Target, the Caenorhabditis RNA polymerase II transcription factor SIII p18 subunit (possibly one domain of it): MSQQELFFEVRRNRSHIYLDAEESHSVMELKLMLAGITRDPVNHMELWKLDEDGNKSQLLHDTATLSDAGFSSTNAKAQCPAALGLRLTNAEEHLTISDVSTAPPIPDTMRQEQAPQE

Starting design, a 73-residue minibinder: GLFDPNDPNAPDLIIFASSNPNAPVTVYPRGRPIRRPVPRDGGPDGFVYIRYRNSDELRRASLEEARELLRRQ

The two are predicted to dock like this:
Amino acid sequence: MSQQELFFEVRRNRSHIYLDAEESHSVMELKLMLAGITRDPVNHMELWKLDEDGNKSQLLHDTATLSDAGFSSTNAKAQCPAALGLRLTNAEEHLTISDVSTAPPIPDTMRQEQAPQE
Amino acid sequence: GLFDPNDPNAPDLIIFASSNPNAPVTVYPRGRPIRRPVPRDGGPDGFVYIRYRNSDELRRASLEEARELLRRQ
Repeated sequence: MSQQELFFEVRRNRSHIYLDAEESHSVMELKLMLAGITRDPVNHMELWKLDEDGNKSQLLHDTATLSDAGFSSTNAKAQCPAALGLRLTNAEEHLTISDVSTAPPIPDTMRQEQAPQE
Repeated sequence: GLFDPNDPNAPDLIIFASSNPNAPVTVYPRGRPIRRPVPRDGGPDGFVYIRYRNSDELRRASLEEARELLRRQ
């Protein structure tokens, strides 16, 4: 008898991501699966348990197992997955990343070979 | 259920992925099982199934394509 598969609906803005996992997996392992899909850094992700109305009710801790977080085959079923909210905390990082490391088009060694002279 | 395409709050993009390559993912309410889970590791041949709000069709998409669609959200 293997451990129970659990099924989740992760809500991210206007997108829903459906995942499965095992009850002994940790919340961090869900985040790693999500990072593989979204490429957001795991340390910018918050996963929230949602109540029946869809409101965030409890922030999930990375080291908790899915079983410890209260998920089981009775509330995280394939036909009715447990709903989670994904919140990204990276608003501050909008400020820093985009402009500076837009790739230099040519390595300096190639520029040196072009030796512009006037 | 999983979603109602006529609900004005229904999502624009639905992604189905699986951490277990040997287990099918069953998608409801349409009752169409996904026959092939997506490998979690995100390698070059990694893919997901996606569905847009106004379509009954599950479409296979590369992880790169899925990421681009998510950025538009």

The site centres on the target strand from Ser15 to Glu22, with Arg14 just before it and a helix bearing Met33, Ile37 and Thr38 alongside. The binder's first strand pairs with the target strand, and its helix lies against the target helix. All structures and binding effects here are predicted by computer, not measured. Each step mutates the best binder so far, called the parent sequence.

Problem: What does Asp12Ile + Ala23Asp do to the starting design?

Solution: The pair is predicted to be tolerated, and the parent sequence stays. Binder Ile12 loses the salt bridge to target Arg14 but keeps the backbone hydrogen bond and packing there. Loop position 23 gives up a marginal contact with target Glu5, and the pose shifts. The salt bridge may be dispensable.

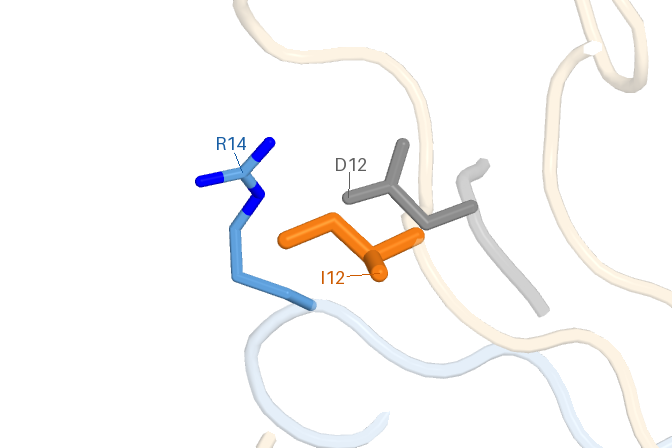
Asp12Ile beside target Arg14, with the old side chain gray, the new one orange and target residues blue. In every panel, a dashed line is a polar contact in that particular model; only those that persist from model to model count as bonds in the text.

Problem: How does Asp12Gly + Arg67Leu fare?

Solution: Predicted affinity decreases, and the pair is dropped. In the parent sequence, binder Asp12 pairs with target Arg14, while binder helix residue Arg67 hydrogen-bonds to the backbone of target Gly36 and Ile37. Neither new side chain can do this, but with no reliable pose, the responsible mutation is unknown.

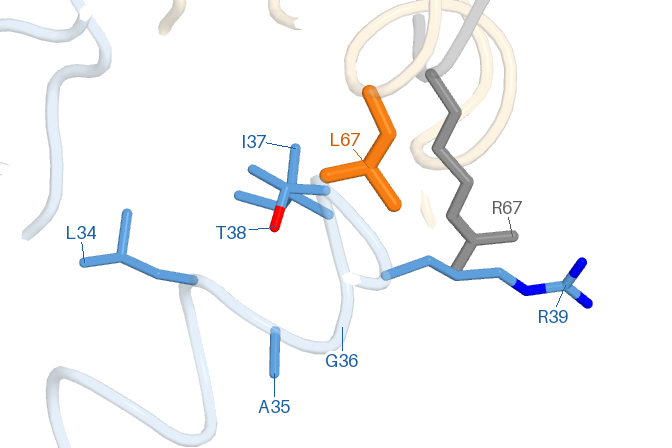
Arg67Leu overlaid on the earlier pose, near target Gly36 to Arg39.

Problem: What follows from Asp12His + Leu70Arg?

Solution: The variant is inferior by the score and is discarded. It removes the acid facing target Arg14 and puts a charge where binder Leu70 packs against target Thr38. Either could matter, and the new pose is too uncertain to tell.

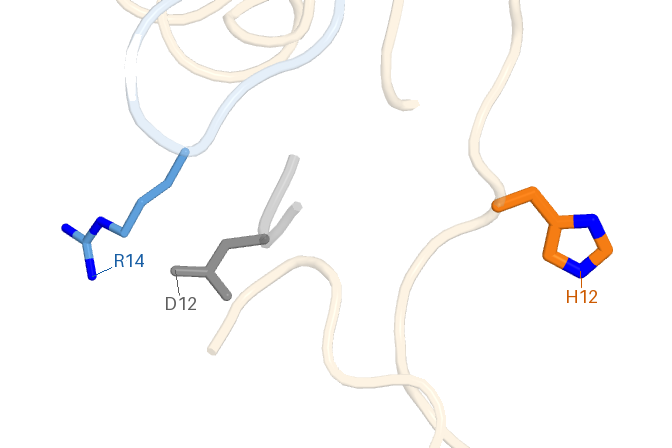
Asp12His overlaid on the earlier pose, beside target Arg14.

Problem: What is the effect of Arg40Ala?

Solution: Predicted affinity hardly changes, so the parent sequence stands. Binder loop residue Arg40 only grazes target Glu29 and Met33, and alanine makes no lasting contact. The arginine apparently contributes little.

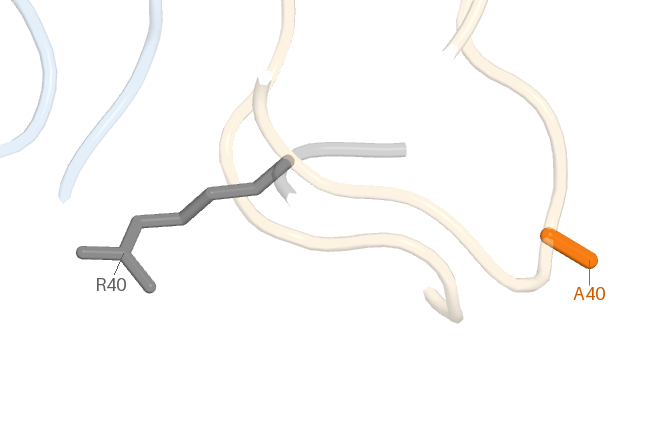
Arg40Ala in the new pose, with no target residue close enough to draw.

Problem: What about Leu70Asn?

Solution: It is predicted to be damaging and is not kept. Binder Leu70 rests on target Thr38, and its backbone hydrogen-bonds to target Arg12. Asparagine yields no dependable pose. Both polar replacements appear in weaker designs, suggesting that this helix position needs nonpolar packing.

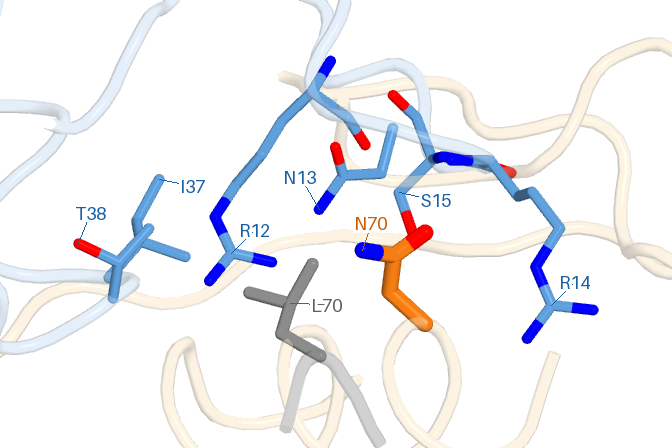
Leu70Asn overlaid on the earlier pose, near target Arg12, Ile37 and Thr38.

Problem: How does Asp12Ser compare?

Solution: Predicted affinity increases greatly, and this becomes the parent sequence. Binder Ser12 hydrogen-bonds to the backbone of target Arg14, replacing aspartate's contacts. As the pose shifts, binder Ile14 gains packing on target His16, and binder Tyr28 trades target Gln79 for Tyr18. A small polar residue may let the neighbouring strand seat better.

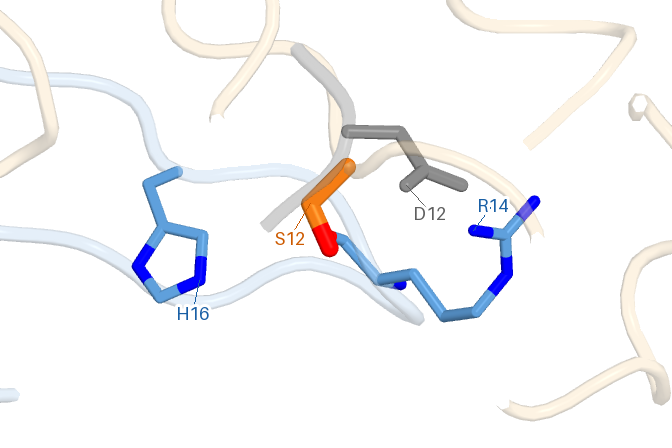
Asp12Ser with target Arg14 and His16.

Problem: What happens with Ala17Thr + Arg67Ala?

Solution: This pair is inferior by the score and is set aside. Binder strand position 17 keeps its backbone bond to target Tyr18. Binder Ala67 touches target Arg39 but loses arginine's bonds to Gly36 and Ile37. The shifted binder gains Val48 packing on target Ile37, yet loses hydrogen bonds to target Arg14 and packing on His16. Neither mutation can be singled out.

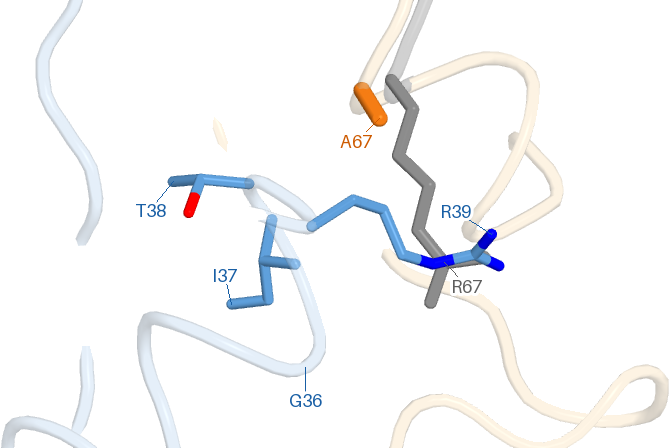
Arg67Ala beside target Gly36 to Arg39.

Problem: Where does Tyr28His + Gln73Leu lead?

Solution: The pair is predicted to be severely damaging and is rejected. Binder Tyr28 packs against target Tyr18 and Ala78, while the binder's terminal Gln73 hydrogen-bonds to target Ser15. Histidine is smaller and leucine lacks a polar side chain, but no trustworthy pose shows which matters.

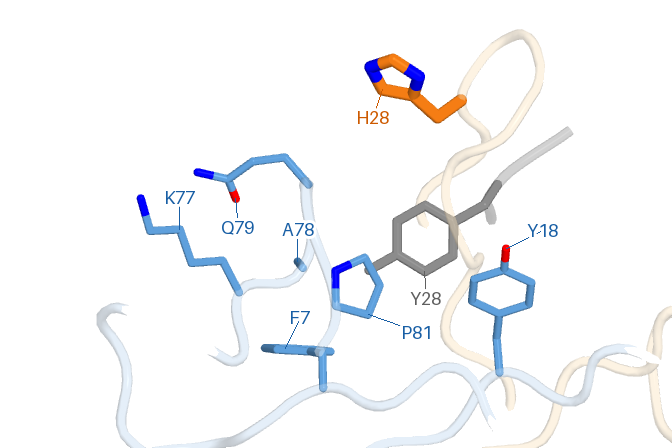
Tyr28His overlaid on the earlier pose, near target Phe7, Tyr18 and Ala78.

Problem: What does Tyr28Trp do?

Solution: It is predicted to be tolerated, leaving the parent sequence in place. The pose moves, and tryptophan keeps none of tyrosine's steady packing against target Tyr18 and Ala78. That packing therefore seems optional.

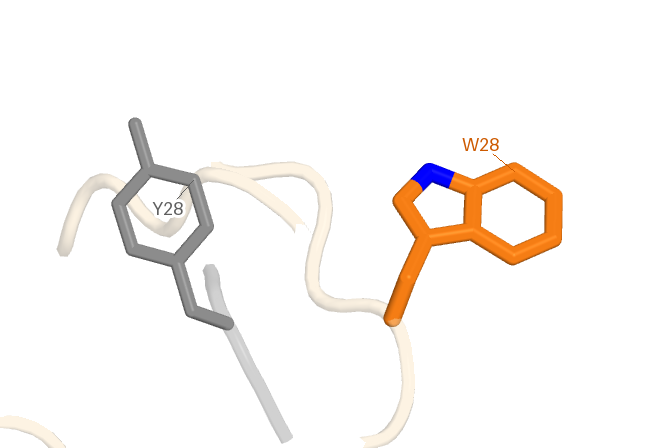
Tyr28Trp in the new pose, with no target residue near enough to show.

Problem: How does Ile14Leu + Pro33Ala perform?

Solution: The score is about level, and neither mutation is retained. Binder Leu14 packs on target His16 and Tyr18 as isoleucine does. Binder loop position 33 moves from brushing target Ala78 to Cys80 to packing on Phe7. In the shifted pose, binder Arg35 gains a salt bridge to target Glu5, while binder Tyr28 leaves target Tyr18. Gains and losses may cancel.

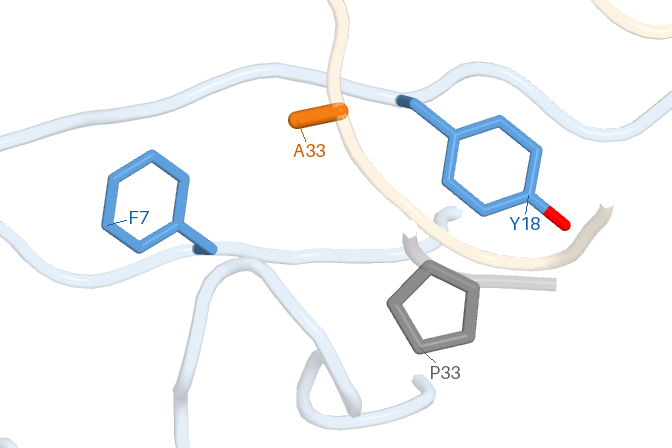
Pro33Ala in the new pose, with target Phe7 and Tyr18.

Problem: What results from Gly42Val?

Solution: Predicted affinity decreases sharply, so glycine stays. Neither residue steadily touches the target, yet the pose shifts, and binder Ile14 and Tyr28 lose packing on target His16 and Tyr18, respectively. Local contacts do not explain this; the binder loop may need a backbone shape that valine resists.

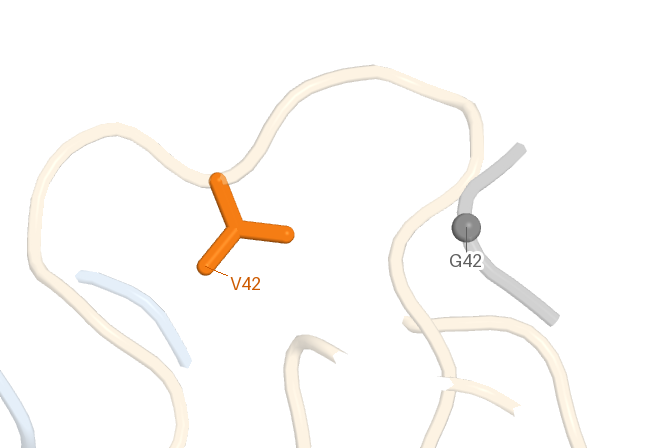
Gly42Val in the new pose, with no target residue within drawing range.

Problem: How does Leu13Trp turn out?

Solution: It is far inferior by the score and is abandoned. Binder Leu13 joins the paired strands through a backbone bond to target His16. Tryptophan gives no reliable pose, perhaps because its bulk obstructs that pairing.

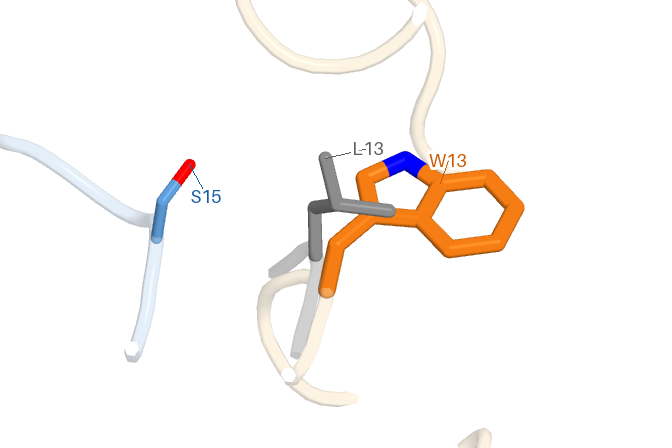
Leu13Trp beside target Ser15.

Problem: What comes of Ser19Leu + Pro44Ala?

Solution: The pair is predicted to be advantageous and joins the parent sequence. Binder Ser19 hydrogen-bonds with target Asp20. Leucine keeps a backbone bond there and packs among target Leu19, Ala21, His25, Glu29, Leu30 and Met33, a partly hydrophobic patch. The pose shifts, and binder Ala17 and Thr26 gain backbone bonds to target Asp20 while binder Ser18 loses its hydrogen bond there. Binder position 44 has no steady target contact either way. Leucine is the likelier cause, though it is not tested alone.

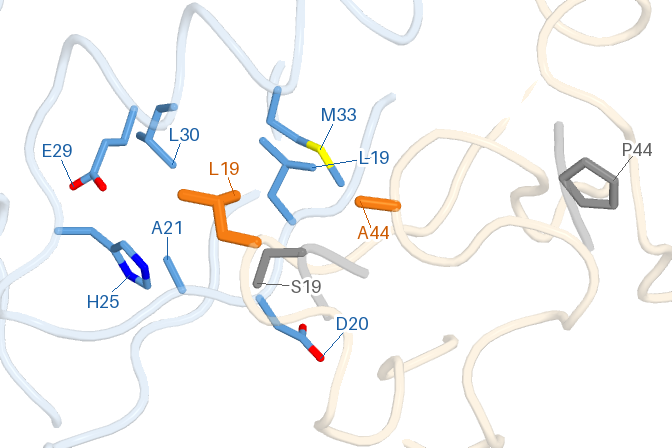
Ser19Leu + Pro44Ala, with target Leu19, Asp20, Leu30 and Met33 among the residues shown.

Problem: What changes with Ala10Tyr?

Solution: Predicted affinity increases, and tyrosine is carried forward. This binder loop position keeps its backbone bond to target Arg14. Elsewhere, binder Ser18 gains contact with target Asp20, and binder Pro33 leaves target Gln79. These small changes do not clearly explain the gain.

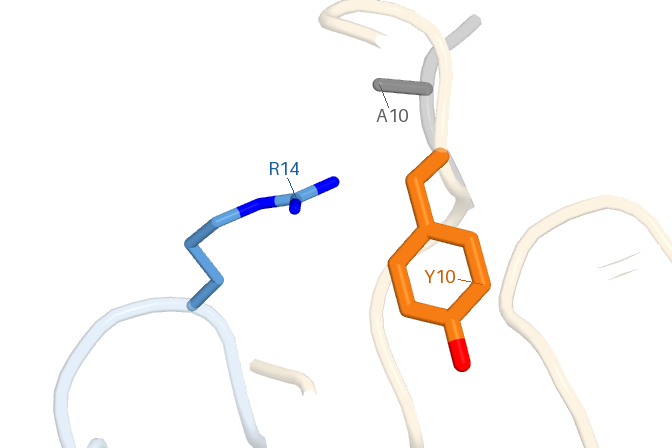
Ala10Tyr beside target Arg14.

Problem: What is the outcome of Phe16Ile?

Solution: The mutation is predicted to be highly damaging, so phenylalanine remains. Binder strand residue Phe16 packs against target Tyr18, whereas isoleucine leaves the pose unresolved. A flat aromatic ring probably fits there better than a branched chain.

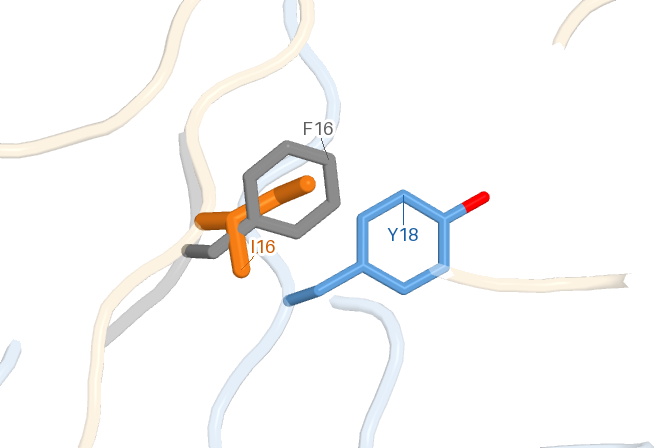
Phe16Ile beside target Tyr18.

Problem: How does Leu58Val + Arg67Val compare?

Solution: The pair is superior by the score and is kept. Binder Val67 gives up arginine's bonds to the target backbone, packs on target Ile37 and Arg39, and removes a positive charge near Arg39. Binder position 58 has no steady target contact before or after. Binder Pro33 regains target Gln79, while binder Gln73 loses its bond to target Ser15. Charge relief may help, but leucine and alanine also remove that charge and appear in weaker designs. Each comes with another mutation, so valine's contribution remains uncertain.

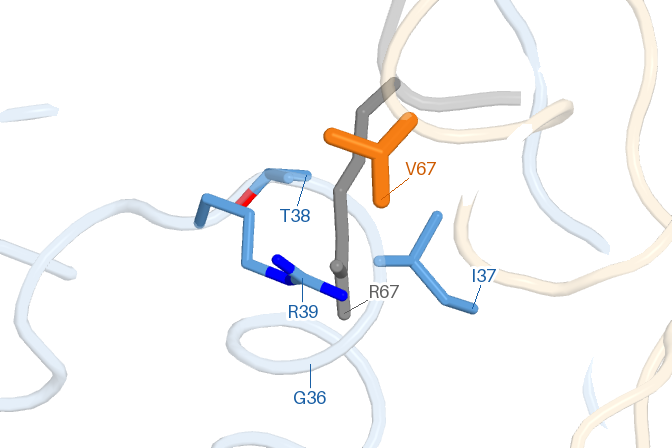
Arg67Val beside target Gly36 to Arg39.

The best design carries Ala10Tyr + Asp12Ser + Ser19Leu + Pro44Ala + Leu58Val + Arg67Val. It is far superior to the start by the score, and its interface is predicted with confidence.

Final sequence: GLFDPNDPNYPSLIIFASLNPNAPVTVYPRGRPIRRPVPRDGGADGFVYIRYRNSDEVRRASLEEAVELLRRQ

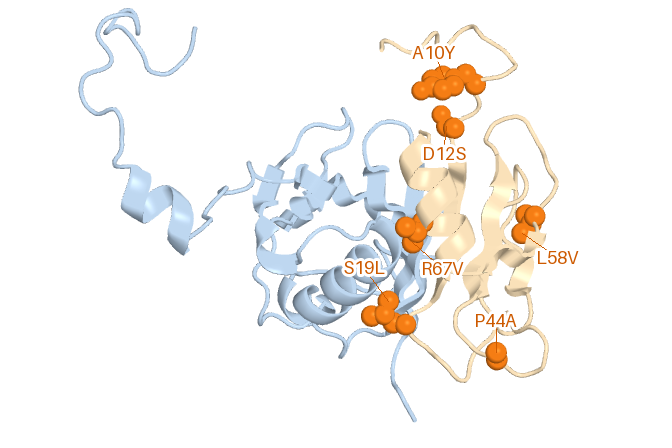
The final complex, with the target pale blue, the binder pale orange and side chains that differ from the start as orange spheres.

The predictions favor a binder whose residues 13 to 19 pair by backbone hydrogen bonds with target His16, Tyr18 and Asp20. Along this stretch they favor leucine at 13, isoleucine or leucine at 14, and aromatic Phe16 against target Tyr18. The best design adds Leu19 against target Leu30 and Met33. Near target Arg14, serine is preferred to aspartate at binder position 12, and tyrosine to alanine at 10.

The favored binder helix presents nonpolar Leu63, Val67 and Leu70 to target Ile37, Thr38 and Arg39. At the edges, binder Glu64 pairs with target Arg39 and binder Arg35 with target Glu5 and Asp20, although neither position is tested by mutation. The predictions argue against tryptophan at binder position 13, losing the ring at 16, a polar residue at 70, and valine in place of Gly42, even though that glycine has no steady contact with the target.